Editing a minibinder against a CinA C-terminal domain-containing protein

The starting design is a 65-residue minibinder that lays two helices across helices and loops of its target, a CinA C-terminal domain-containing protein.

Target sequence: MSLSADSELQQLAEALGQQLLAARERLVTAESCTGGWIAKAVTDVAGSSHWFDCGMAAYSYEAKQALLGVRPQTLEVHGAVSRDTVIEMVSGALVNSGASIAVAVTGIAGPGGGSDDKPVGTVWIGWKRRGGYATAQLFHFNGDRDAVRRQTVAAALRGLSALL

Starting design: MTKREARILYYTTLLKKFQKRIKRLEAIGDAESKVEIAEIKDLMERLLATLPPDERKEVEEELKK

Predicted starting complex, target first:
Amino acid sequence: MSLSADSELQQLAEALGQQLLAARERLVTAESCTGGWIAKAVTDVAGSSHWFDCGMAAYSYEAKQALLGVRPQTLEVHGAVSRDTVIEMVSGALVNSGASIAVAVTGIAGPGGGSDDKPVGTVWIGWKRRGGYATAQLFHFNGDRDAVRRQTVAAALRGLSALL
Amino acid sequence: MTKREARILYYTTLLKKFQKRIKRLEAIGDAESKVEIAEIKDLMERLLATLPPDERKEVEEELKK
């Protein structure tokens, strides 16, 4: 018996895949706190090679800079979990791929790493279509590390669907 | 190969790919292609900005070849 939360991600990914295929869009993901889970969820869908381009799991500052072109100044001034960082992540992923639509996530899944300003569960998600503006949204998810990451995946997929 | 040499090779290879993509888009020349060129150039600058100045200079010299 699959958990209802796993069923939710499967349904979101299947629906997204149908929308991407119909719109002739190709997806790239740029993931920090989720570690590749968005890419896993979408590639669980049979036929995803027709609409999924690649996933970039950019966990370190160095990887964010080298793969996604996140500015050192952005990381120094705003930190990895910030609006500015996720906008640079999503914009970089879109250009550094064959994709036409992108999602990026960075956050504090816990149990450690939180602060008064950015408690555990703080996640920034960014979305961008080629030729459009990047948008970003701040989330405060509840639960343990797994729950924060799972909710991030769901929100990322919902945000992509909303653009299509 | 040293880490420095690998980094120079990585950035040069990647940025040359972007240069070729820009040339193809310039040949198309429509408004959509011009927007895409601007986005590619922004990423290229951001990538160069992640390098120490001496490595950036070396990459920039390689891009001229």

On binder helix 1, Y10 and R21 hydrogen-bond to the target backbone at A66 and V95, respectively, and F18 rests on target V95 and N96. Helix 2 runs from target R130 and K128, met by binder E36 and E39, to target Q65 and P72, met by binder T50. Between them, binder I40, L43, R46 and L47 face the target. Structures and binding effects alike are computed predictions, not measurements. Every edit is to the binder, and the starting design is the first running best.

Would the L47F mutant be predicted to bind more weakly than the running best, or more strongly?

Result: More strongly, most likely, and L47F is carried forward. Leucine on helix 2 touches target A66 and G69. Phenylalanine keeps both and adds target L67 and L68, suggesting that the ring covers this nonpolar patch more fully. Binder R46 also gains a hydrogen bond to the backbone of target E88.

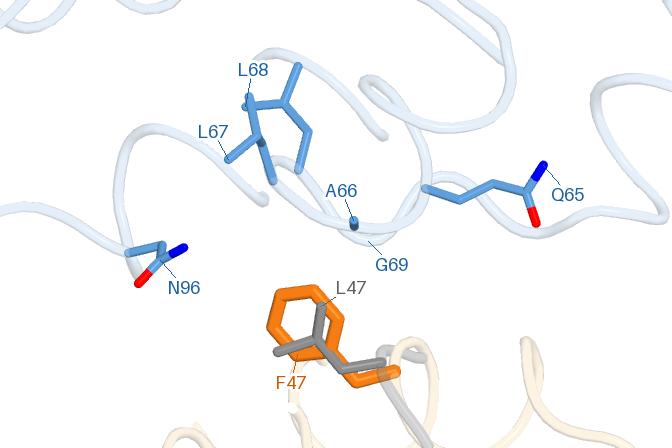
L47F is shown with the old side chain gray, the new one orange, and target residues including A66, L67, L68 and G69 blue. Throughout, dashed lines are the polar contacts of just the one model drawn; the text goes by what most predictions agree on, which may be fewer bonds.

If we introduce L43F, should we expect the binder to improve?

Result: No, expect a steep decline. Leucine on helix 2 lies against target G92 and V95, whereas the mutant has no reliable placement. Glycine lets a neighboring helix approach closely, which may leave too little room for a ring.

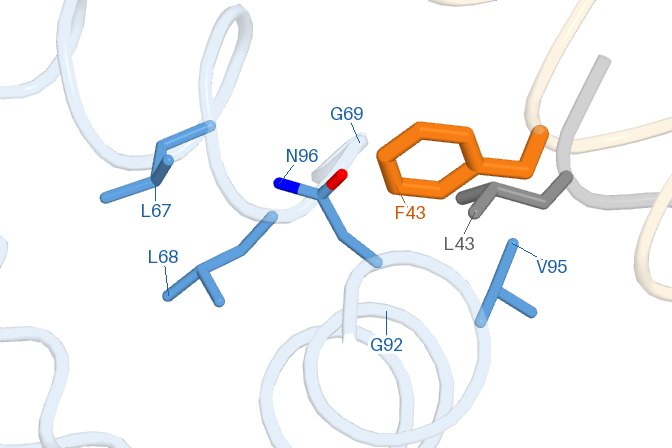
L43F is shown beside target G92, V95 and N96.

We need a binder at least as good as the running best. Is the mutant with E39Q, R46A and A49L predicted to clear that bar?

Result: No, it is predicted to fall far short, and its position on the target is uncertain. These helix 2 edits remove the charges that pair binder E39 with target K128 and binder R46 with target E88. Alanine also cannot supply arginine's hydrogen bonds to the target backbone at L68, G69 and E88. Binder A49 only grazes target P72 beforehand. Lost polar contacts are a plausible cause, but no edit is isolated.

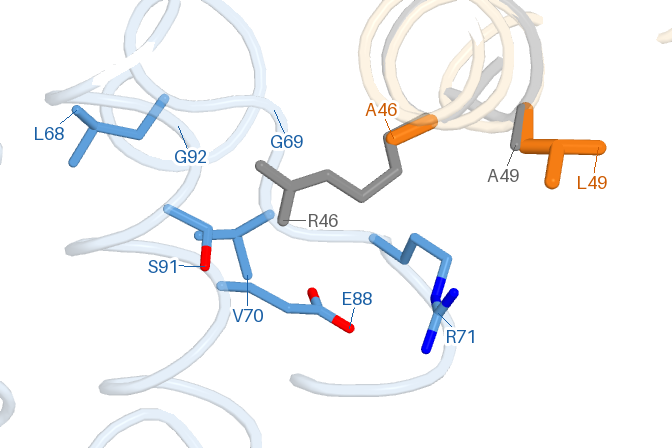
R46A and A49L are overlaid on the earlier pose near target G69, R71 and E88.

Would F18Y make predicted binding weaker or stronger?

Result: Much weaker, most likely. In the running best, this helix 1 phenylalanine leans on target N96, and tyrosine hydrogen-bonds to that residue instead. The contacts do not explain the drop, though a partly buried hydroxyl can cost more in lost hydration than its new bond repays.

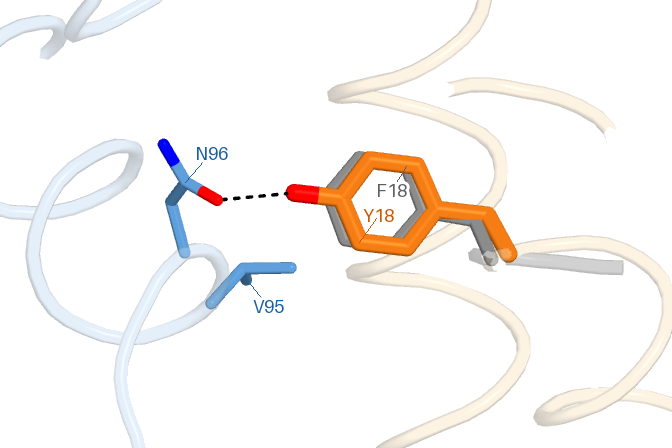
F18Y is shown with target V95 and N96.

Should we expect an improvement from L43V?

Result: Yes, improvement is expected, and L43V joins L47F in the running best. Valine keeps leucine's contacts with target G92 and V95. Elsewhere, binder F18 now reaches target V95, and binder R46 hydrogen-bonds to target S91. Taken with L43F, this suggests a tight spot where a shorter side chain lets its neighbors settle closer.

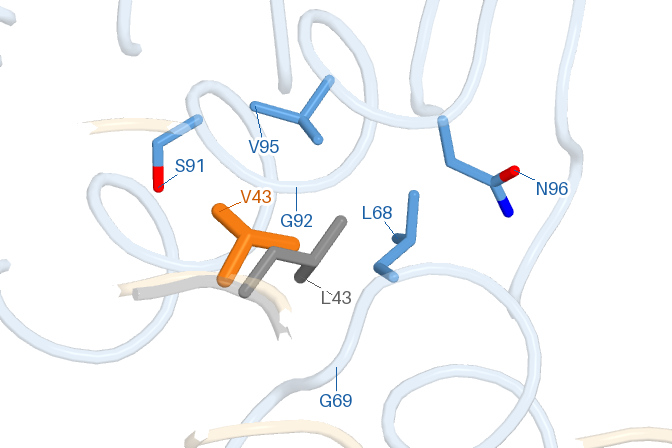
L43V is shown facing target S91, G92 and V95.

Is a mutant combining F18L, V43A and R46M expected to be at least as good as the running best?

Result: No, it is expected to miss by a wide margin, with no dependable binding pose. The edits shrink the side chain covering target V95 and N96, trim the one against target G92 and V95, and remove the charge paired with target E88. Thinner packing and lost polar bonds could both contribute.

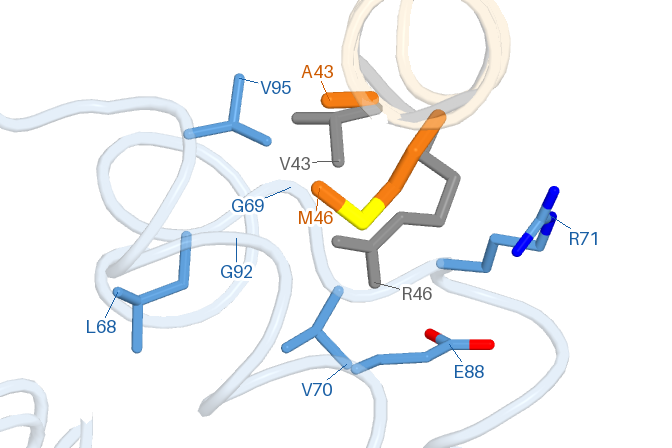
R46M and V43A are overlaid on the earlier pose near target E88, G92 and V95.

Would the mutant with Y10F, V43F and T50S be expected to bind more weakly or more strongly?

Result: Far more weakly, most likely, and how it would sit is unclear. Y10F removes the hydroxyl that bonds to the backbone of target A66, and T50S trims a side chain resting on target Q65. V43F installs the ring that already fared poorly opposite target G92, making it a suspect, although the other edits may share the blame.

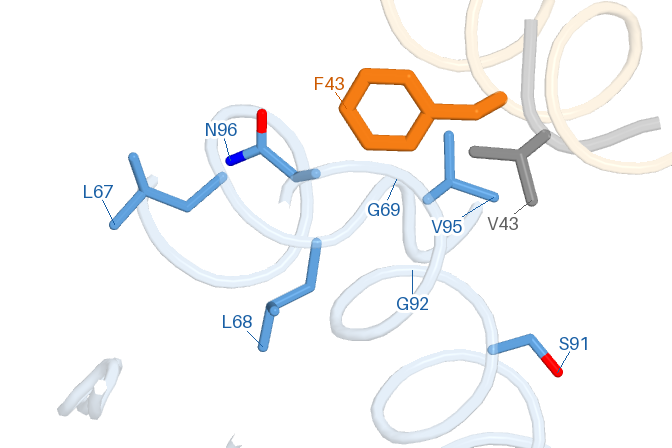
V43F is shown among target S91, G92, V95 and N96.

If we introduce R46E, should we expect a better binder?

Result: No, expect a large decline. Arginine lies along target G69 and R71, forms a salt bridge with target E88, and hydrogen-bonds to that residue's backbone and to target S91. The mutant has no convincing pose. Glutamate cannot donate those bonds and would probably be repelled by target E88.

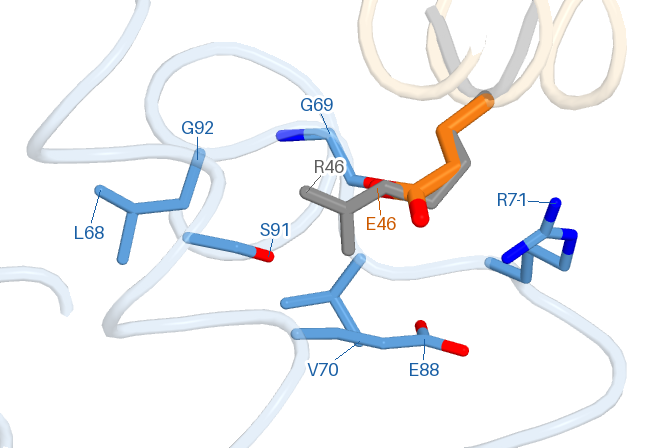
R46E is overlaid on the earlier pose near target R71, E88 and S91.

The bar is to equal or beat the running best. Is T50N predicted to clear it?

Result: Yes, it is predicted to match it, but a tie leaves threonine in place. Asparagine keeps the contact with target Q65, adds a hydrogen bond to its backbone and touches target P72. Binder R46 also bonds to the backbone of target L68. At the edge of the site, a new hydrogen bond may simply replace one to water.

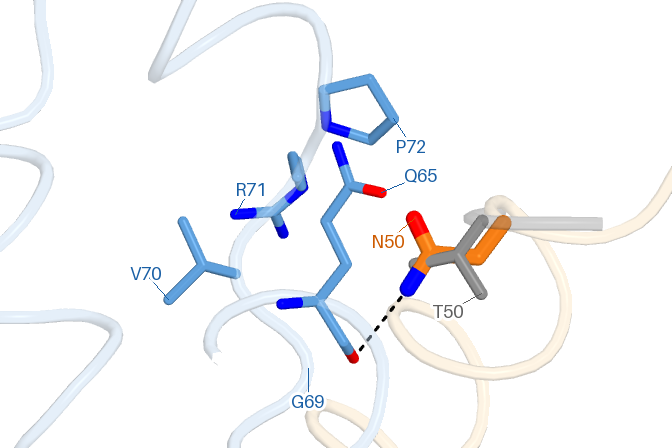
T50N is shown beside target Q65 and P72.

Would R21G weaken or strengthen predicted binding?

Result: Weaken it greatly, most likely. Arginine reaches from helix 1 to the backbone of target V95, despite the like charge of target R130 nearby. With glycine, the binder cannot be placed reliably. The edit removes that hydrogen bond donor and may also loosen the helix.

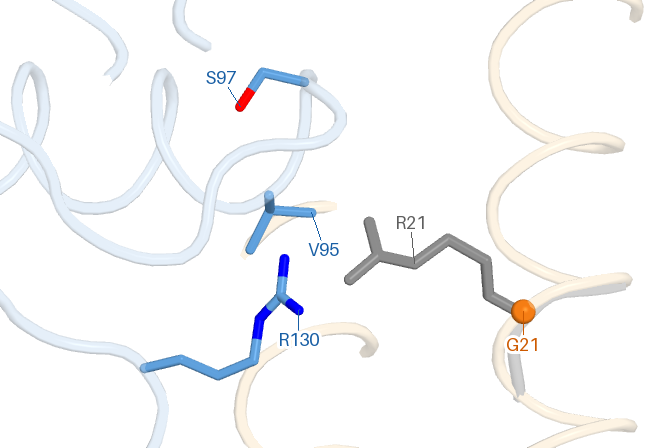
R21G is overlaid on the earlier pose near target V95, S97 and R130.

Should we expect R46Y to improve the binder?

Result: No, expect a sharp decline, with no well-defined complex. Tyrosine offers bulk and a hydroxyl, but neither arginine's positive charge for target E88 nor its flexible reach toward target S91. As with R46E, the likely lesson is that this site suits a cationic hydrogen bond donor.

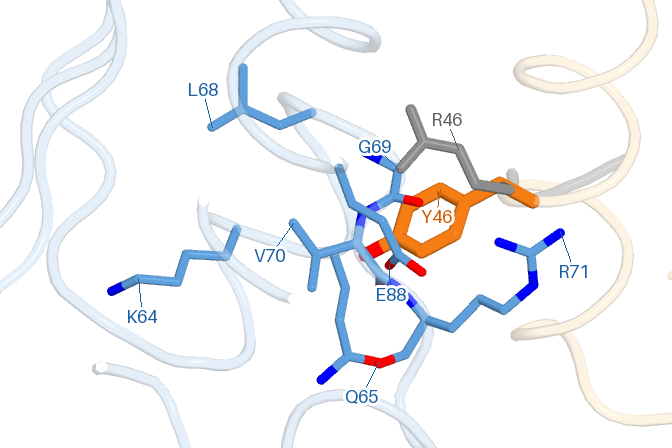
R46Y is overlaid on the earlier pose near target G69, R71 and E88.

We need to do at least as well as the running best. Is F47Q expected to manage that?

Result: No, it is expected to fall far short. Phenylalanine covers target L67, L68 and G69, while the glutamine mutant has no trustworthy pose. A polar amide is probably a poor substitute for a ring on this nonpolar surface.

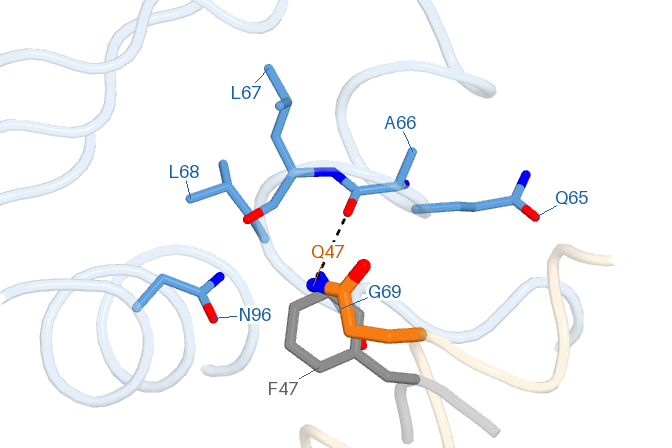
F47Q is shown with target L67, L68 and G69.

Would the A49M mutant be predicted to bind more weakly or more strongly?

Result: Probably neither; the two are roughly equal, and alanine stays. Alanine skims target P72, and even the longer methionine only brushes target R71 and P72. Binder T50 gains contact with target G69, while binder R46 loses its bond to target S91. Extra nonpolar bulk seems to find little to hold here.

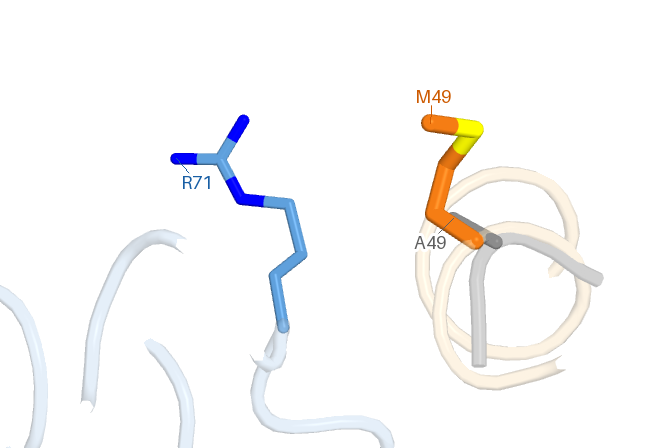
A49M is shown near target R71.

If we introduce V35R, E39Y and I40V together, should we expect improvement?

Result: No, expect a large decline and an uncertain pose. On helix 2, V35R puts a positive charge where valine just reaches target G131, E39Y gives up the salt bridge to target K128, and I40V shortens a side chain lying on target V95. A more positive surface may be unwelcome near target K128 and R130, but the effects cannot be separated.

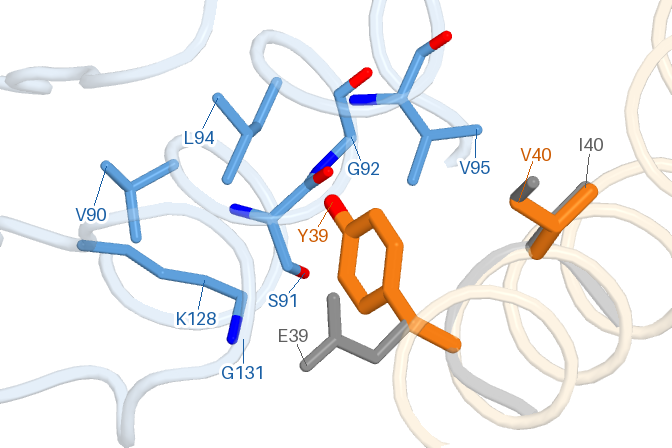
E39Y and I40V are overlaid on the earlier pose near target V95, K128 and G131.

Is the F47L mutant predicted to meet the standard of the running best?

Result: No, it is predicted to land far below it. Restoring leucine trades the ring's contacts with target L67 and L68 for one with target A66, and binder V43 loses touch with target G92. Binder Y10 gains packing on target A66 and binder R46 bonds to the backbone of target L68, apparently without making up the difference. This supports the reading that the ring fills its patch better.

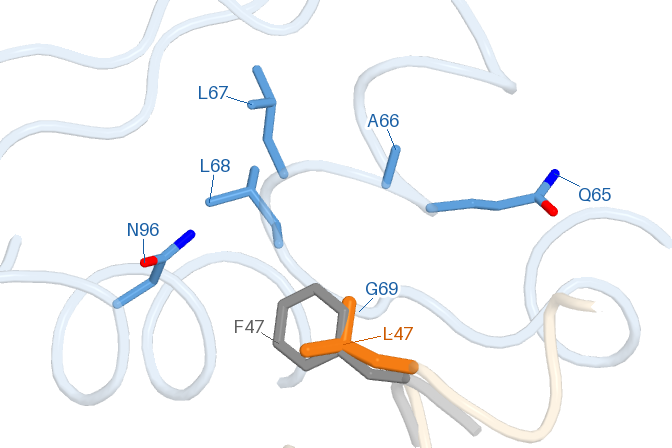
F47L is shown beside target A66, L67, L68 and G69.

Would E36D leave predicted binding weaker or stronger?

Result: Probably neither; it is about level, so glutamate remains. Both acids rest against target R130 from helix 2, but the shorter aspartate loses the salt bridge. That pairing seems to contribute little, perhaps because water screens it.

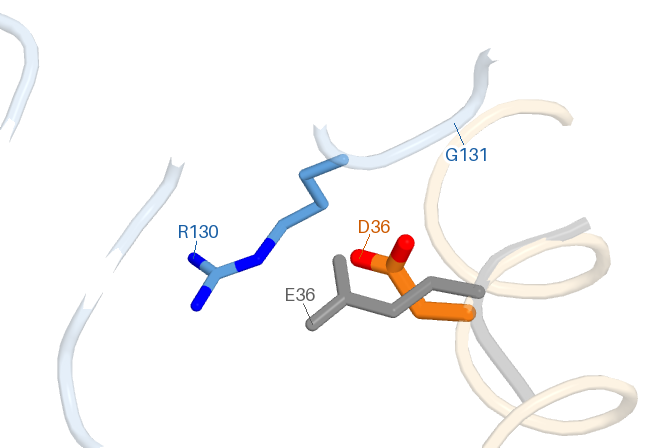
E36D is shown with target R130 and G131.

If we combine R21K, D30G and A49D, should we expect the binder to improve?

Result: Yes, improvement is expected, and all three edits enter the running best. Lysine keeps the hydrogen bond to the backbone of target V95, adds one to that of target S97, and avoids arginine's close approach to target R130. Aspartate at binder position 49 replaces a glancing contact with target P72 by a salt bridge to target R71. Binder position 30, in a loop, makes no lasting target contact before or after. Binder Y10 and V43 gain packing on target A66 and S91, respectively, while binder R46 loses its bond to target S91. Better charge matching is a reasonable inference, but no single edit can take the credit.

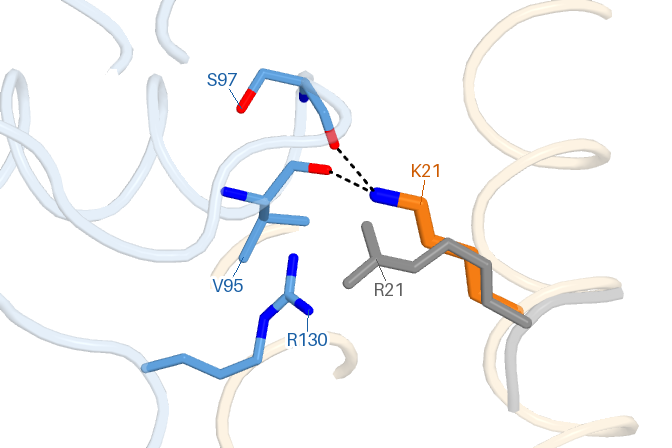
R21K is shown beside target V95, S97 and R130.

We need a binder no worse than the running best. Is the Y11W mutant predicted to qualify?

Result: No, it is predicted to trail by a wide margin. Tyrosine on helix 1 only grazes target Q65 and A66. Tryptophan settles onto target A66, but neighboring binder Y10 loses both its packing and its backbone hydrogen bond there, and binder V43 loses contact with target S91. The larger ring may displace a more useful neighbor.

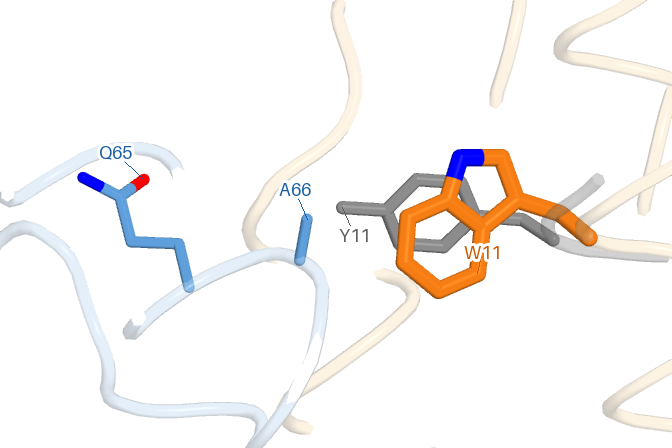
Y11W is shown with target Q65 and A66.

Would the mutant with Y10L, I40M and F47L be predicted to bind more weakly or more strongly?

Result: Far more weakly, most likely, and without a settled pose. Y10L removes the hydrogen bond to the backbone of target A66, I40M puts a more flexible chain by target V95, and F47L takes the ring off target L67 and L68. F47L alone was costly earlier and may suffice as an explanation, though the other edits are untested singly.

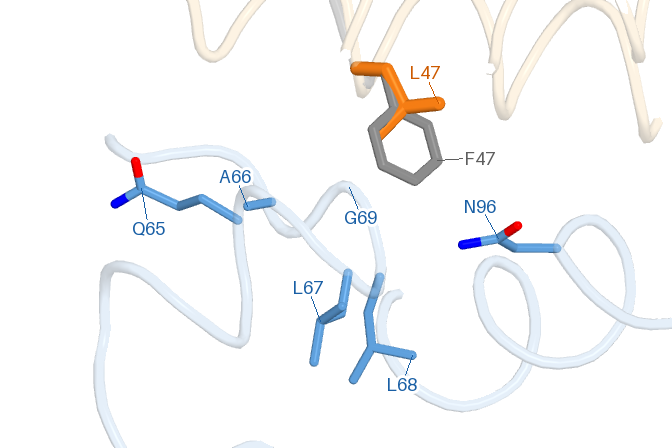
F47L is overlaid on the earlier pose near target L67, L68 and G69.

The best design overall carries R21K, D30G, L43V, L47F and A49D. It is predicted to bind far better than the starting design, and its interface is modelled with confidence.

Final design: MTKREARILYYTTLLKKFQKKIKRLEAIGGAESKVEIAEIKDVMERFLDTLPPDERKEVEEELKK

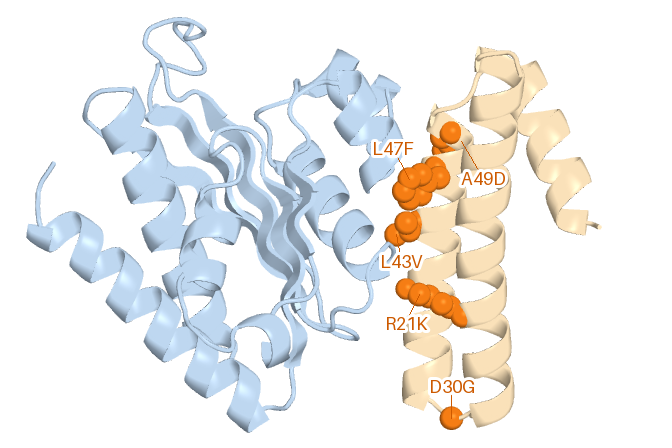
The final complex is shown with the target pale blue, the binder pale orange, and the side chains that differ from the start as orange spheres.

The predictions favor an interface centered on binder positions 43, 46 and 47: a compact valine against target G92 and V95, an arginine beside target E88, and a phenylalanine over target L67, L68 and G69. On helix 1, they favor phenylalanine at 18 over target V95 and N96, and a long hydrogen bond donor at 21 for the backbone of target V95. Binder Y10 and I40, along with acids at 39 and 49 facing target K128 and R71, also look useful, though each is edited only in combination. Binder positions 36 and 50 tolerate the modest swaps tried.

The changes to avoid in the binder, by these predictions, are a ring at 43, loss of the arginine at 46, a smaller or polar side chain at 47, tyrosine at 18, glycine at 21 and tryptophan at 11.